# Designing a minibinder against a bacterial nucleotidyltransferase domain

A leucine stands out in a loop of our target, a bacterial nucleotidyltransferase domain-containing protein, as a hydrophobic side chain among largely polar and charged neighbors. A helical minibinder of 92 residues is modelled against this site. All structures here are computed, and every outcome reflects a predicted interface rather than a measurement.

Target: MQIKREINEILIRAIGDEYLLFVFGSFAKGDNDRESDIDLALYRDKKITSGEIAAIKEVLNKSVHTLREIDLVNLTDSVSKELLENILKEGIVWHGMKNSSELMKDLKKRLTNTERL

Starting binder: SDEEEDEREILEIYMSDPELRRLYRSYRRARKAMRRARRRRQFDLDLGALEAVAAALKDYIAKHPEHARVVGLALDEFLEEVDLYLRDAAAQ

Computed backbone of the complex, before any changes:
Amino acid sequence: MQIKREINEILIRAIGDEYLLFVFGSFAKGDNDRESDIDLALYRDKKITSGEIAAIKEVLNKSVHTLREIDLVNLTDSVSKELLENILKEGIVWHGMKNSSELMKDLKKRLTNTERL
Amino acid sequence: SDEEEDEREILEIYMSDPELRRLYRSYRRARKAMRRARRRRQFDLDLGALEAVAAALKDYIAKHPEHARVVGLALDEFLEEVDLYLRDAAAQ
């Protein structure tokens, strides 16, 4: 898919290739409405700051060949347990490198840990 | 199809013209808000904001006659959706 490739090219330039990327929400379910957002969730070992996420999101919305709004969830920050559960259950992995199993394990541990995520 | 060709044409402008890109994003958000309001039966949108989007589309068309056809289609769709919103709001 061309959009997936464009998104990953931008992300690799911004933060390198050691990240997990999910697409989730109605776009991931094959929604044919051209108004539906592309909901992305991004995770890696190193924190991504709010400023970095905002800058990446803006580049995505300017440079990817789509009329859809692109939203980007920062999984290196704290998110609700419900949102994380939804992403892990319904999300489609659009990018994962050699460390993706470790990153996935980290995310799954946040759901099952009795300490708050 | 004609719809696919129109979408490609708008996308080309969106990618190359920051003014249209900002306007299209506002247009898209306003349409989404109207659909949500109609679904939820909660008609509390700022009508001035809706009129500002329509006015900006008209202004863009006046400044860019070469894009008037496809941006005019977006304006027509927007005005139809505003009419539906107002109709449903009046029925409440």

Binder helix 1 lies along the target's Asn61 to Leu67, while helix 2 reaches Leu67 and the acidic Glu35, Asp37 and Glu69. Every replacement is in the binder and is judged against the best design so far.

## Trial 1

Leu11Tyr alters a helix 1 residue touching target His65, Thr66 and Leu67. On helix 2, Tyr24Met changes another neighbor of Leu67, and Arg28Trp removes an arginine that bonds to that leucine's backbone and pairs with target Glu69.

The combination is predicted to be severely damaging. No reliable placement emerges, so crowding and lost polar contacts are only possible explanations.

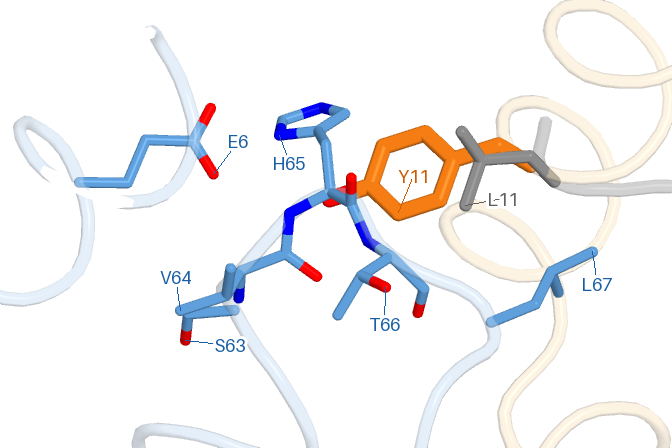
Leu11Tyr is overlaid on the earlier pose near target His65, Thr66 and Leu67, with the old side chain gray, the new orange and target residues blue. Each close-up shows one of several predicted models, with close polar atoms joined by dashes; the description keeps to bonds found in a majority of the models.

## Trial 2

Ile10Trp and Leu11Val change neighbors of target Leu67, while Glu77Trp, on helix 4, replaces a residue without a steady partner.

This variant comes out far behind in the prediction and cannot be positioned with confidence. Enlarging one side chain while shortening the next may spoil the fit.

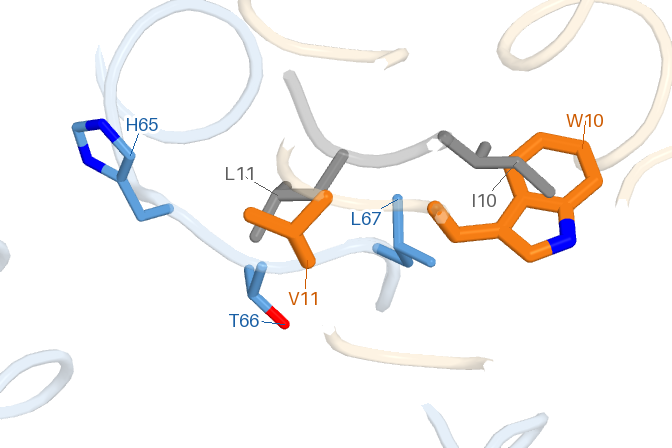
Leu11Val and Ile10Trp appear with target His65, Thr66 and Leu67.

## Trial 3

Ile10Leu and Tyr14Phe alter residues against target Leu67; Tyr14 also hydrogen-bonds to the target's Asn61 backbone. Arg28Tyr replaces the arginine paired with target Glu69.

The result is a better predicted binder, and all three replacements are carried forward. Leu10 and Phe14 still meet Leu67, though the bond from position 14 disappears. Tyr28 lies against target Glu35, Asp37, Arg68 and Glu69, hydrogen-bonding to the backbones of the acidic three and to the Asp37 side chain. Binder Arg25 gains hydrogen bonds to target Asn61 and Leu67, while Glu7 and Arg21 loosen their contacts.

A ring tipped with a hydroxyl plausibly bridges the two target loops well, but no replacement can take sole credit.

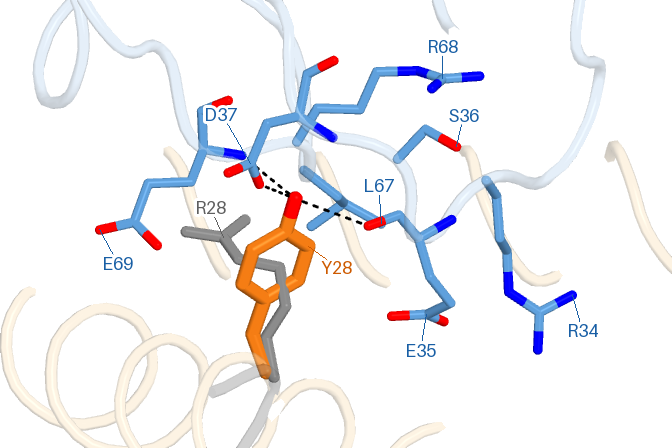
Arg28Tyr is shown with target Glu35, Asp37, Arg68 and Glu69.

## Trial 4

Leu10Phe and Tyr24Phe change residues bordering target Leu67, and Tyr28Lys replaces the ring spanning both loops.

Together they are predicted to be strongly deleterious. Both phenylalanines touch Leu67, and Lys28 bonds to its backbone and pairs with target Glu69. Position 28 no longer reaches Glu35 or Asp37, however, and binder Arg25 loses its hydrogen bonds. The regained salt bridge from binder Glu7 to target Arg34 apparently cannot compensate.

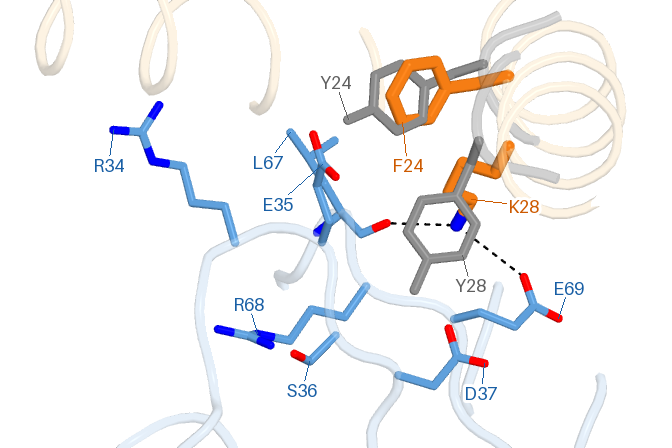
Tyr28Lys and Tyr24Phe appear near target Asp37, Leu67 and Glu69.

## Trial 5

Leu10Gln makes a neighbor of target Leu67 polar. Arg21Tyr replaces a residue grazing target Lys62, and Arg31Lys shortens a partner of target Glu35.

The design is a much poorer predicted binder, with no dependable pose. An amide may suit Leu67 badly, though the cause is unresolved.

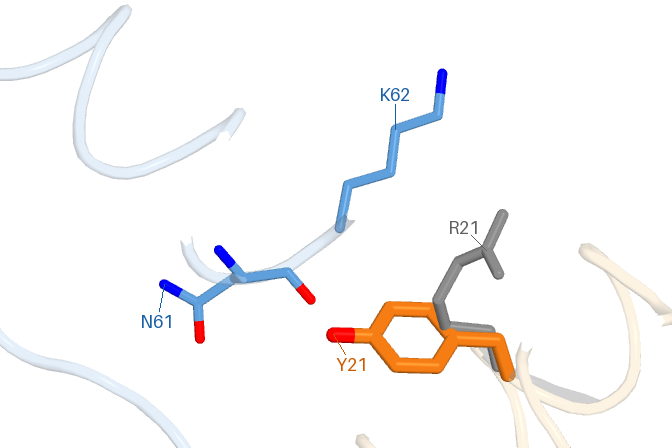
Arg21Tyr is overlaid on the earlier pose beside target Asn61 and Lys62.

## Trial 6

Leu11Ile moves the branch point of a side chain facing target His65 to Leu67. Tyr28His shrinks the bridging ring, and Arg29Gln removes a charge paired with target Glu69.

The prediction puts this variant far behind and leaves its placement uncertain. Histidine may be too short to reproduce the tyrosine's bonds.

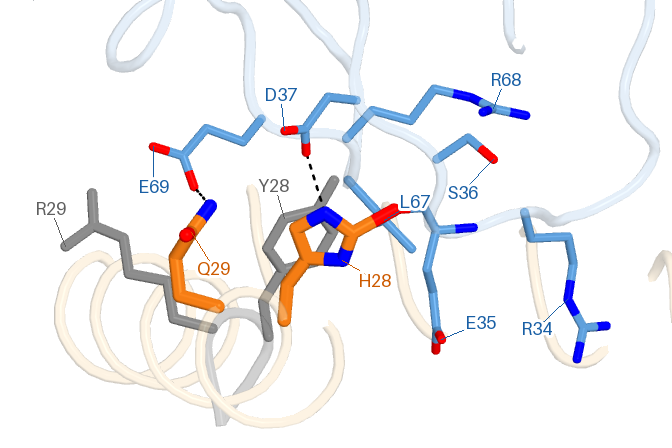
Tyr28His and Arg29Gln are drawn with target Glu35, Asp37 and Glu69.

## Trial 7

Glu7Lys reverses a charge at the fringe of target Arg34, Arg21Lys alters a faint contact with target Lys62, and Tyr24Phe removes a hydroxyl near target Leu67.

These replacements are predicted to be highly damaging, and no trustworthy complex results. Lys7 might repel Arg34. Tyr24Phe also occurs in Trial 4, which raises suspicion without proving it responsible.

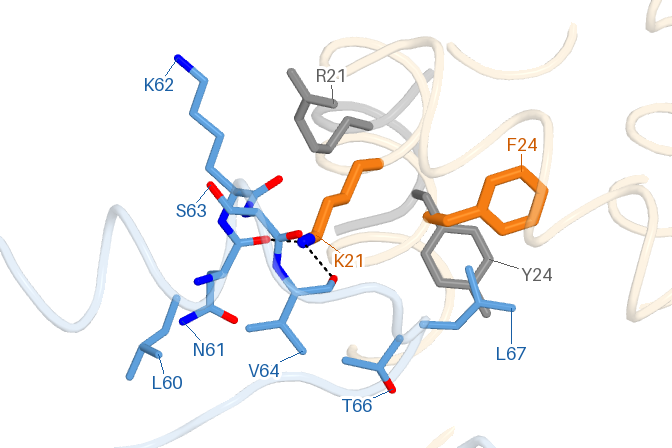
Arg21Lys and Tyr24Phe appear along the target stretch from Leu60 to Leu67.

## Trial 8

Glu7Pro puts proline into helix 1 near target Arg34. Tyr24Ile replaces a ring against target Leu67, and Glu77Gln neutralizes a residue that now pairs with Arg34.

Predicted binding is much poorer, with no settled arrangement. Proline lacks the backbone NH that helices use, so distortion is one candidate cause.

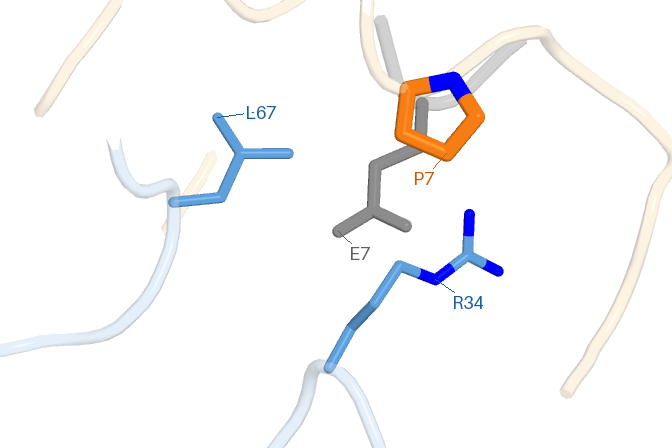
Glu7Pro is shown near target Arg34 and Leu67.

## Trial 9

Met15Tyr changes the helix 1 residue resting against target Ser63, Val64 and His65.

This alone is predicted to be strongly deleterious, leaving the binder without a credible position. Flexible methionine probably follows the target's surface in a way a broad, rigid ring cannot.

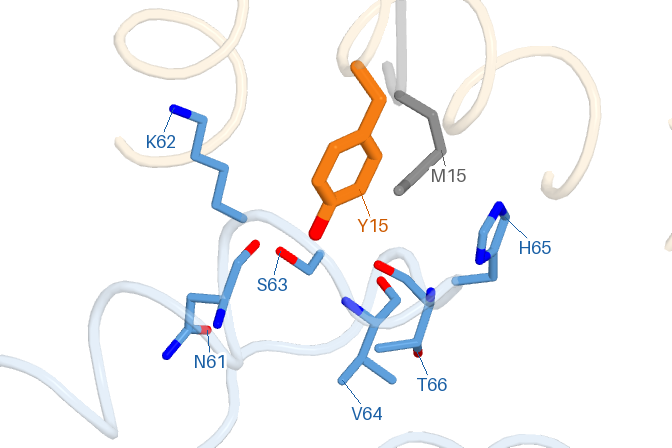
Met15Tyr is overlaid on the earlier pose beside target Ser63, Val64 and His65.

## Trial 10

Phe14Tyr restores a hydroxyl near target Leu67. Arg21Tyr and Arg35Tyr replace binder arginines next to target Lys62 and Glu35, respectively.

The variant falls far behind in the prediction and has no reliable pose. Since the starting design accommodates Tyr14, the other rings are suspects, but the contacts offer no clear explanation.

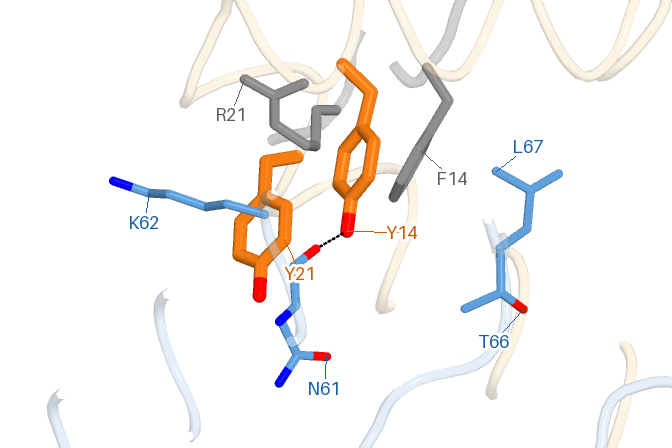
Arg21Tyr and Phe14Tyr appear with target Asn61, Lys62 and Leu67.

## Trial 11

Phe14Met replaces a ring touching target Leu67. Arg31Ile removes a salt bridge to target Glu35, and Lys32Glu reverses a charge paired with target Asp37 and Glu69.

The set is predicted to be severely damaging, with the complex left undefined. Repulsion between Glu32 and those carboxylates is a likely contributor.

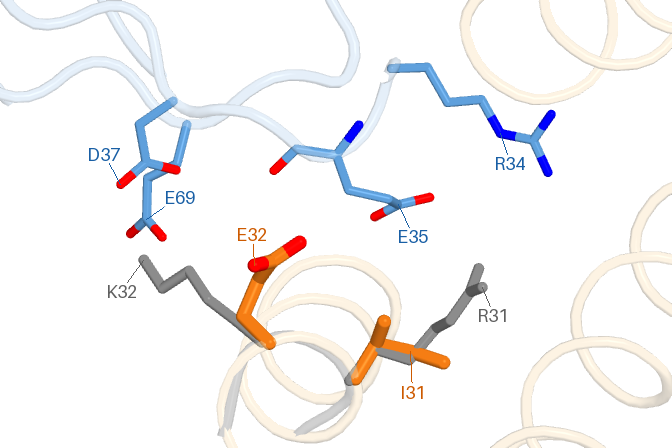
Lys32Glu and Arg31Ile are overlaid on the earlier pose near target Glu35, Asp37 and Glu69.

## Trial 12

Arg31Met replaces an arginine that pairs with target Glu35 but also lies near the positive target Arg34.

The replacement is predicted to be neutral and is not kept. Methionine only brushes Glu35, so losing an attraction and a repulsion may roughly cancel.

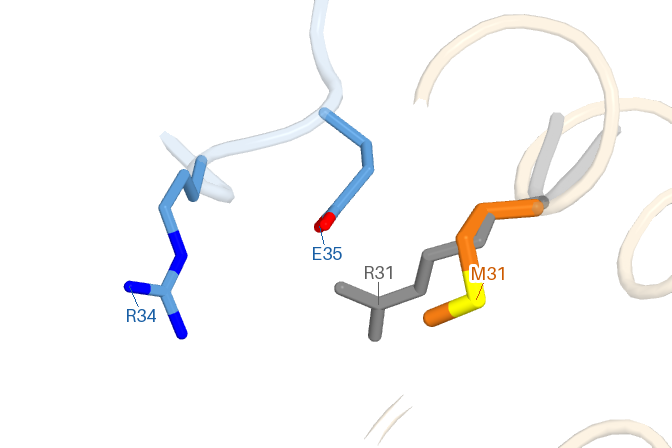
Arg31Met is drawn with target Arg34 and Glu35.

## Trial 13

Tyr28Gly deletes the bridging ring. Arg29Glu and Lys32Ile replace positive partners of target Glu69, the lysine also serving target Asp37.

A far poorer predicted binder results, with no convincing placement. Helix 2 probably loses its match to the acidic patch, and glycine may also weaken the helix.

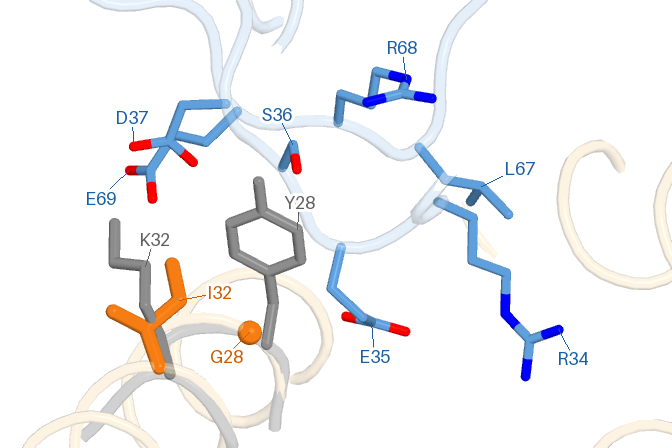
Tyr28Gly and Lys32Ile are overlaid on the earlier pose near target Glu35, Asp37 and Glu69.

## Trial 14

Arg35Lys changes a helix 2 residue lying against target Glu35.

It is predicted to be tolerated, without a gain, so arginine stays. Lys35 forms a salt bridge with that glutamate, while binder Leu10 slips away from target Leu67. Either positive side chain seems adequate.

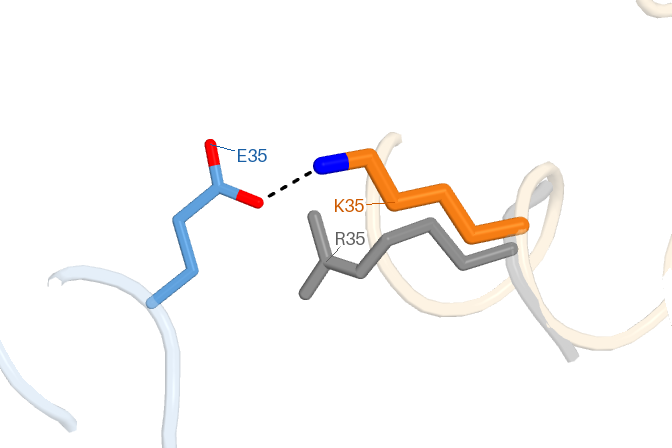
Arg35Lys appears beside target Glu35.

## Trial 15

Leu20Phe enlarges a helix 2 residue with no steady target contact.

The replacement is predicted to be beneficial and is carried forward. Phe20 has no steady partner either, so contacts do not explain the gain. It may improve the binder's internal packing.

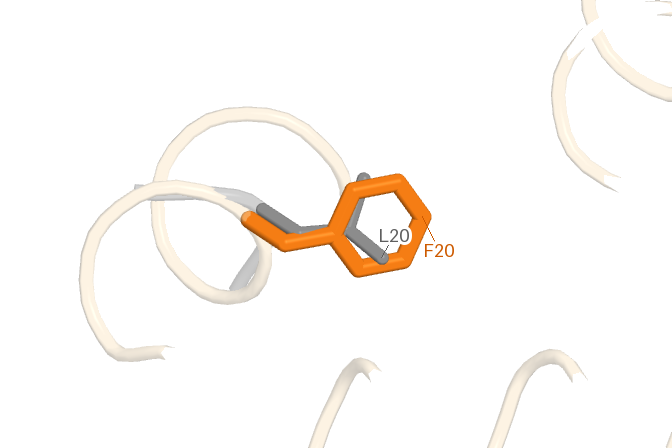
Leu20Phe is shown with no target residue close enough to draw.

## Trial 16

Leu11Glu and Met15Leu alter the pair covering target Ser63 to Leu67, and Arg31Tyr replaces a partner of target Glu35.

This variant comes out far behind in the prediction, lacking a dependable pose. Burying a carboxylate at position 11 could be costly, although its effect is not isolated.

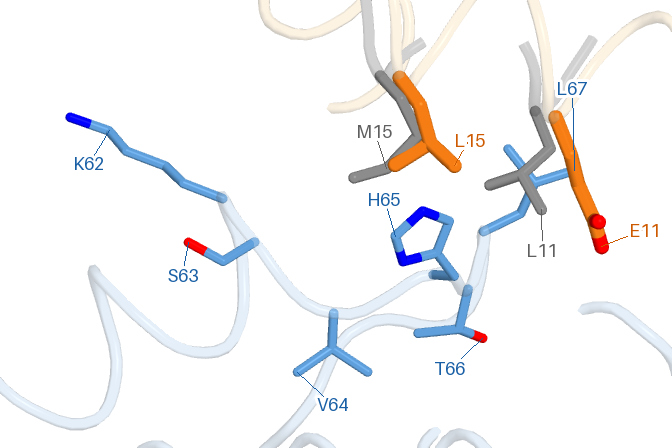
Met15Leu and Leu11Glu appear along target Lys62 to Leu67.

## What the target asks of a binder

The overall best design comes from Trial 15 and combines Ile10Leu, Tyr14Phe, Leu20Phe and Arg28Tyr. It is a far better predicted binder than the start, with a confidently modelled interface.

Final binder: SDEEEDERELLEIFMSDPEFRRLYRSYYRARKAMRRARRRRQFDLDLGALEAVAAALKDYIAKHPEHARVVGLALDEFLEEVDLYLRDAAAQ

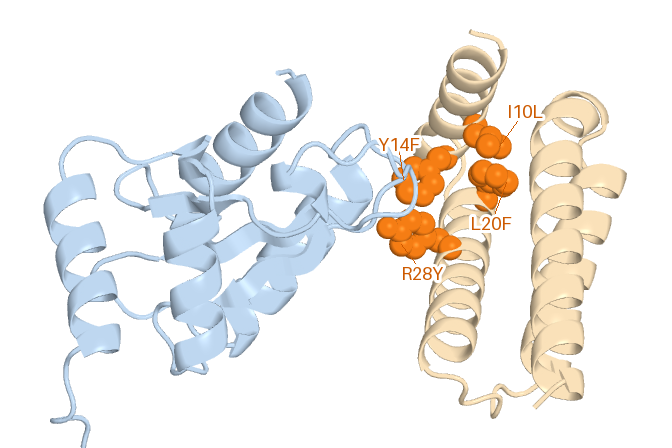
The final complex shows the target in pale blue and the binder in pale orange, with side chains that differ from the start as orange spheres.

The predictions favor a hydrophobic face over target Ser63 to Leu67, built from binder Leu11, Phe14, flexible Met15 and Tyr24. On helix 2, they favor Arg25 hydrogen-bonding to target Asn61 and the Leu67 backbone, and Tyr28 bridging the loops. Positive binder residues at 29 and 32 complement the target's Asp37 and Glu69 patch. Binder position 35 accepts lysine, position 31 can lose its charge, and Phe20 helps without steady target contact.

The clearest thing to avoid is tyrosine at binder position 15. Designs that replace Leu11, Tyr24 or Tyr28, or put glutamate at 29 or 32, also fare poorly in the predictions, though that evidence comes entirely from combined replacements.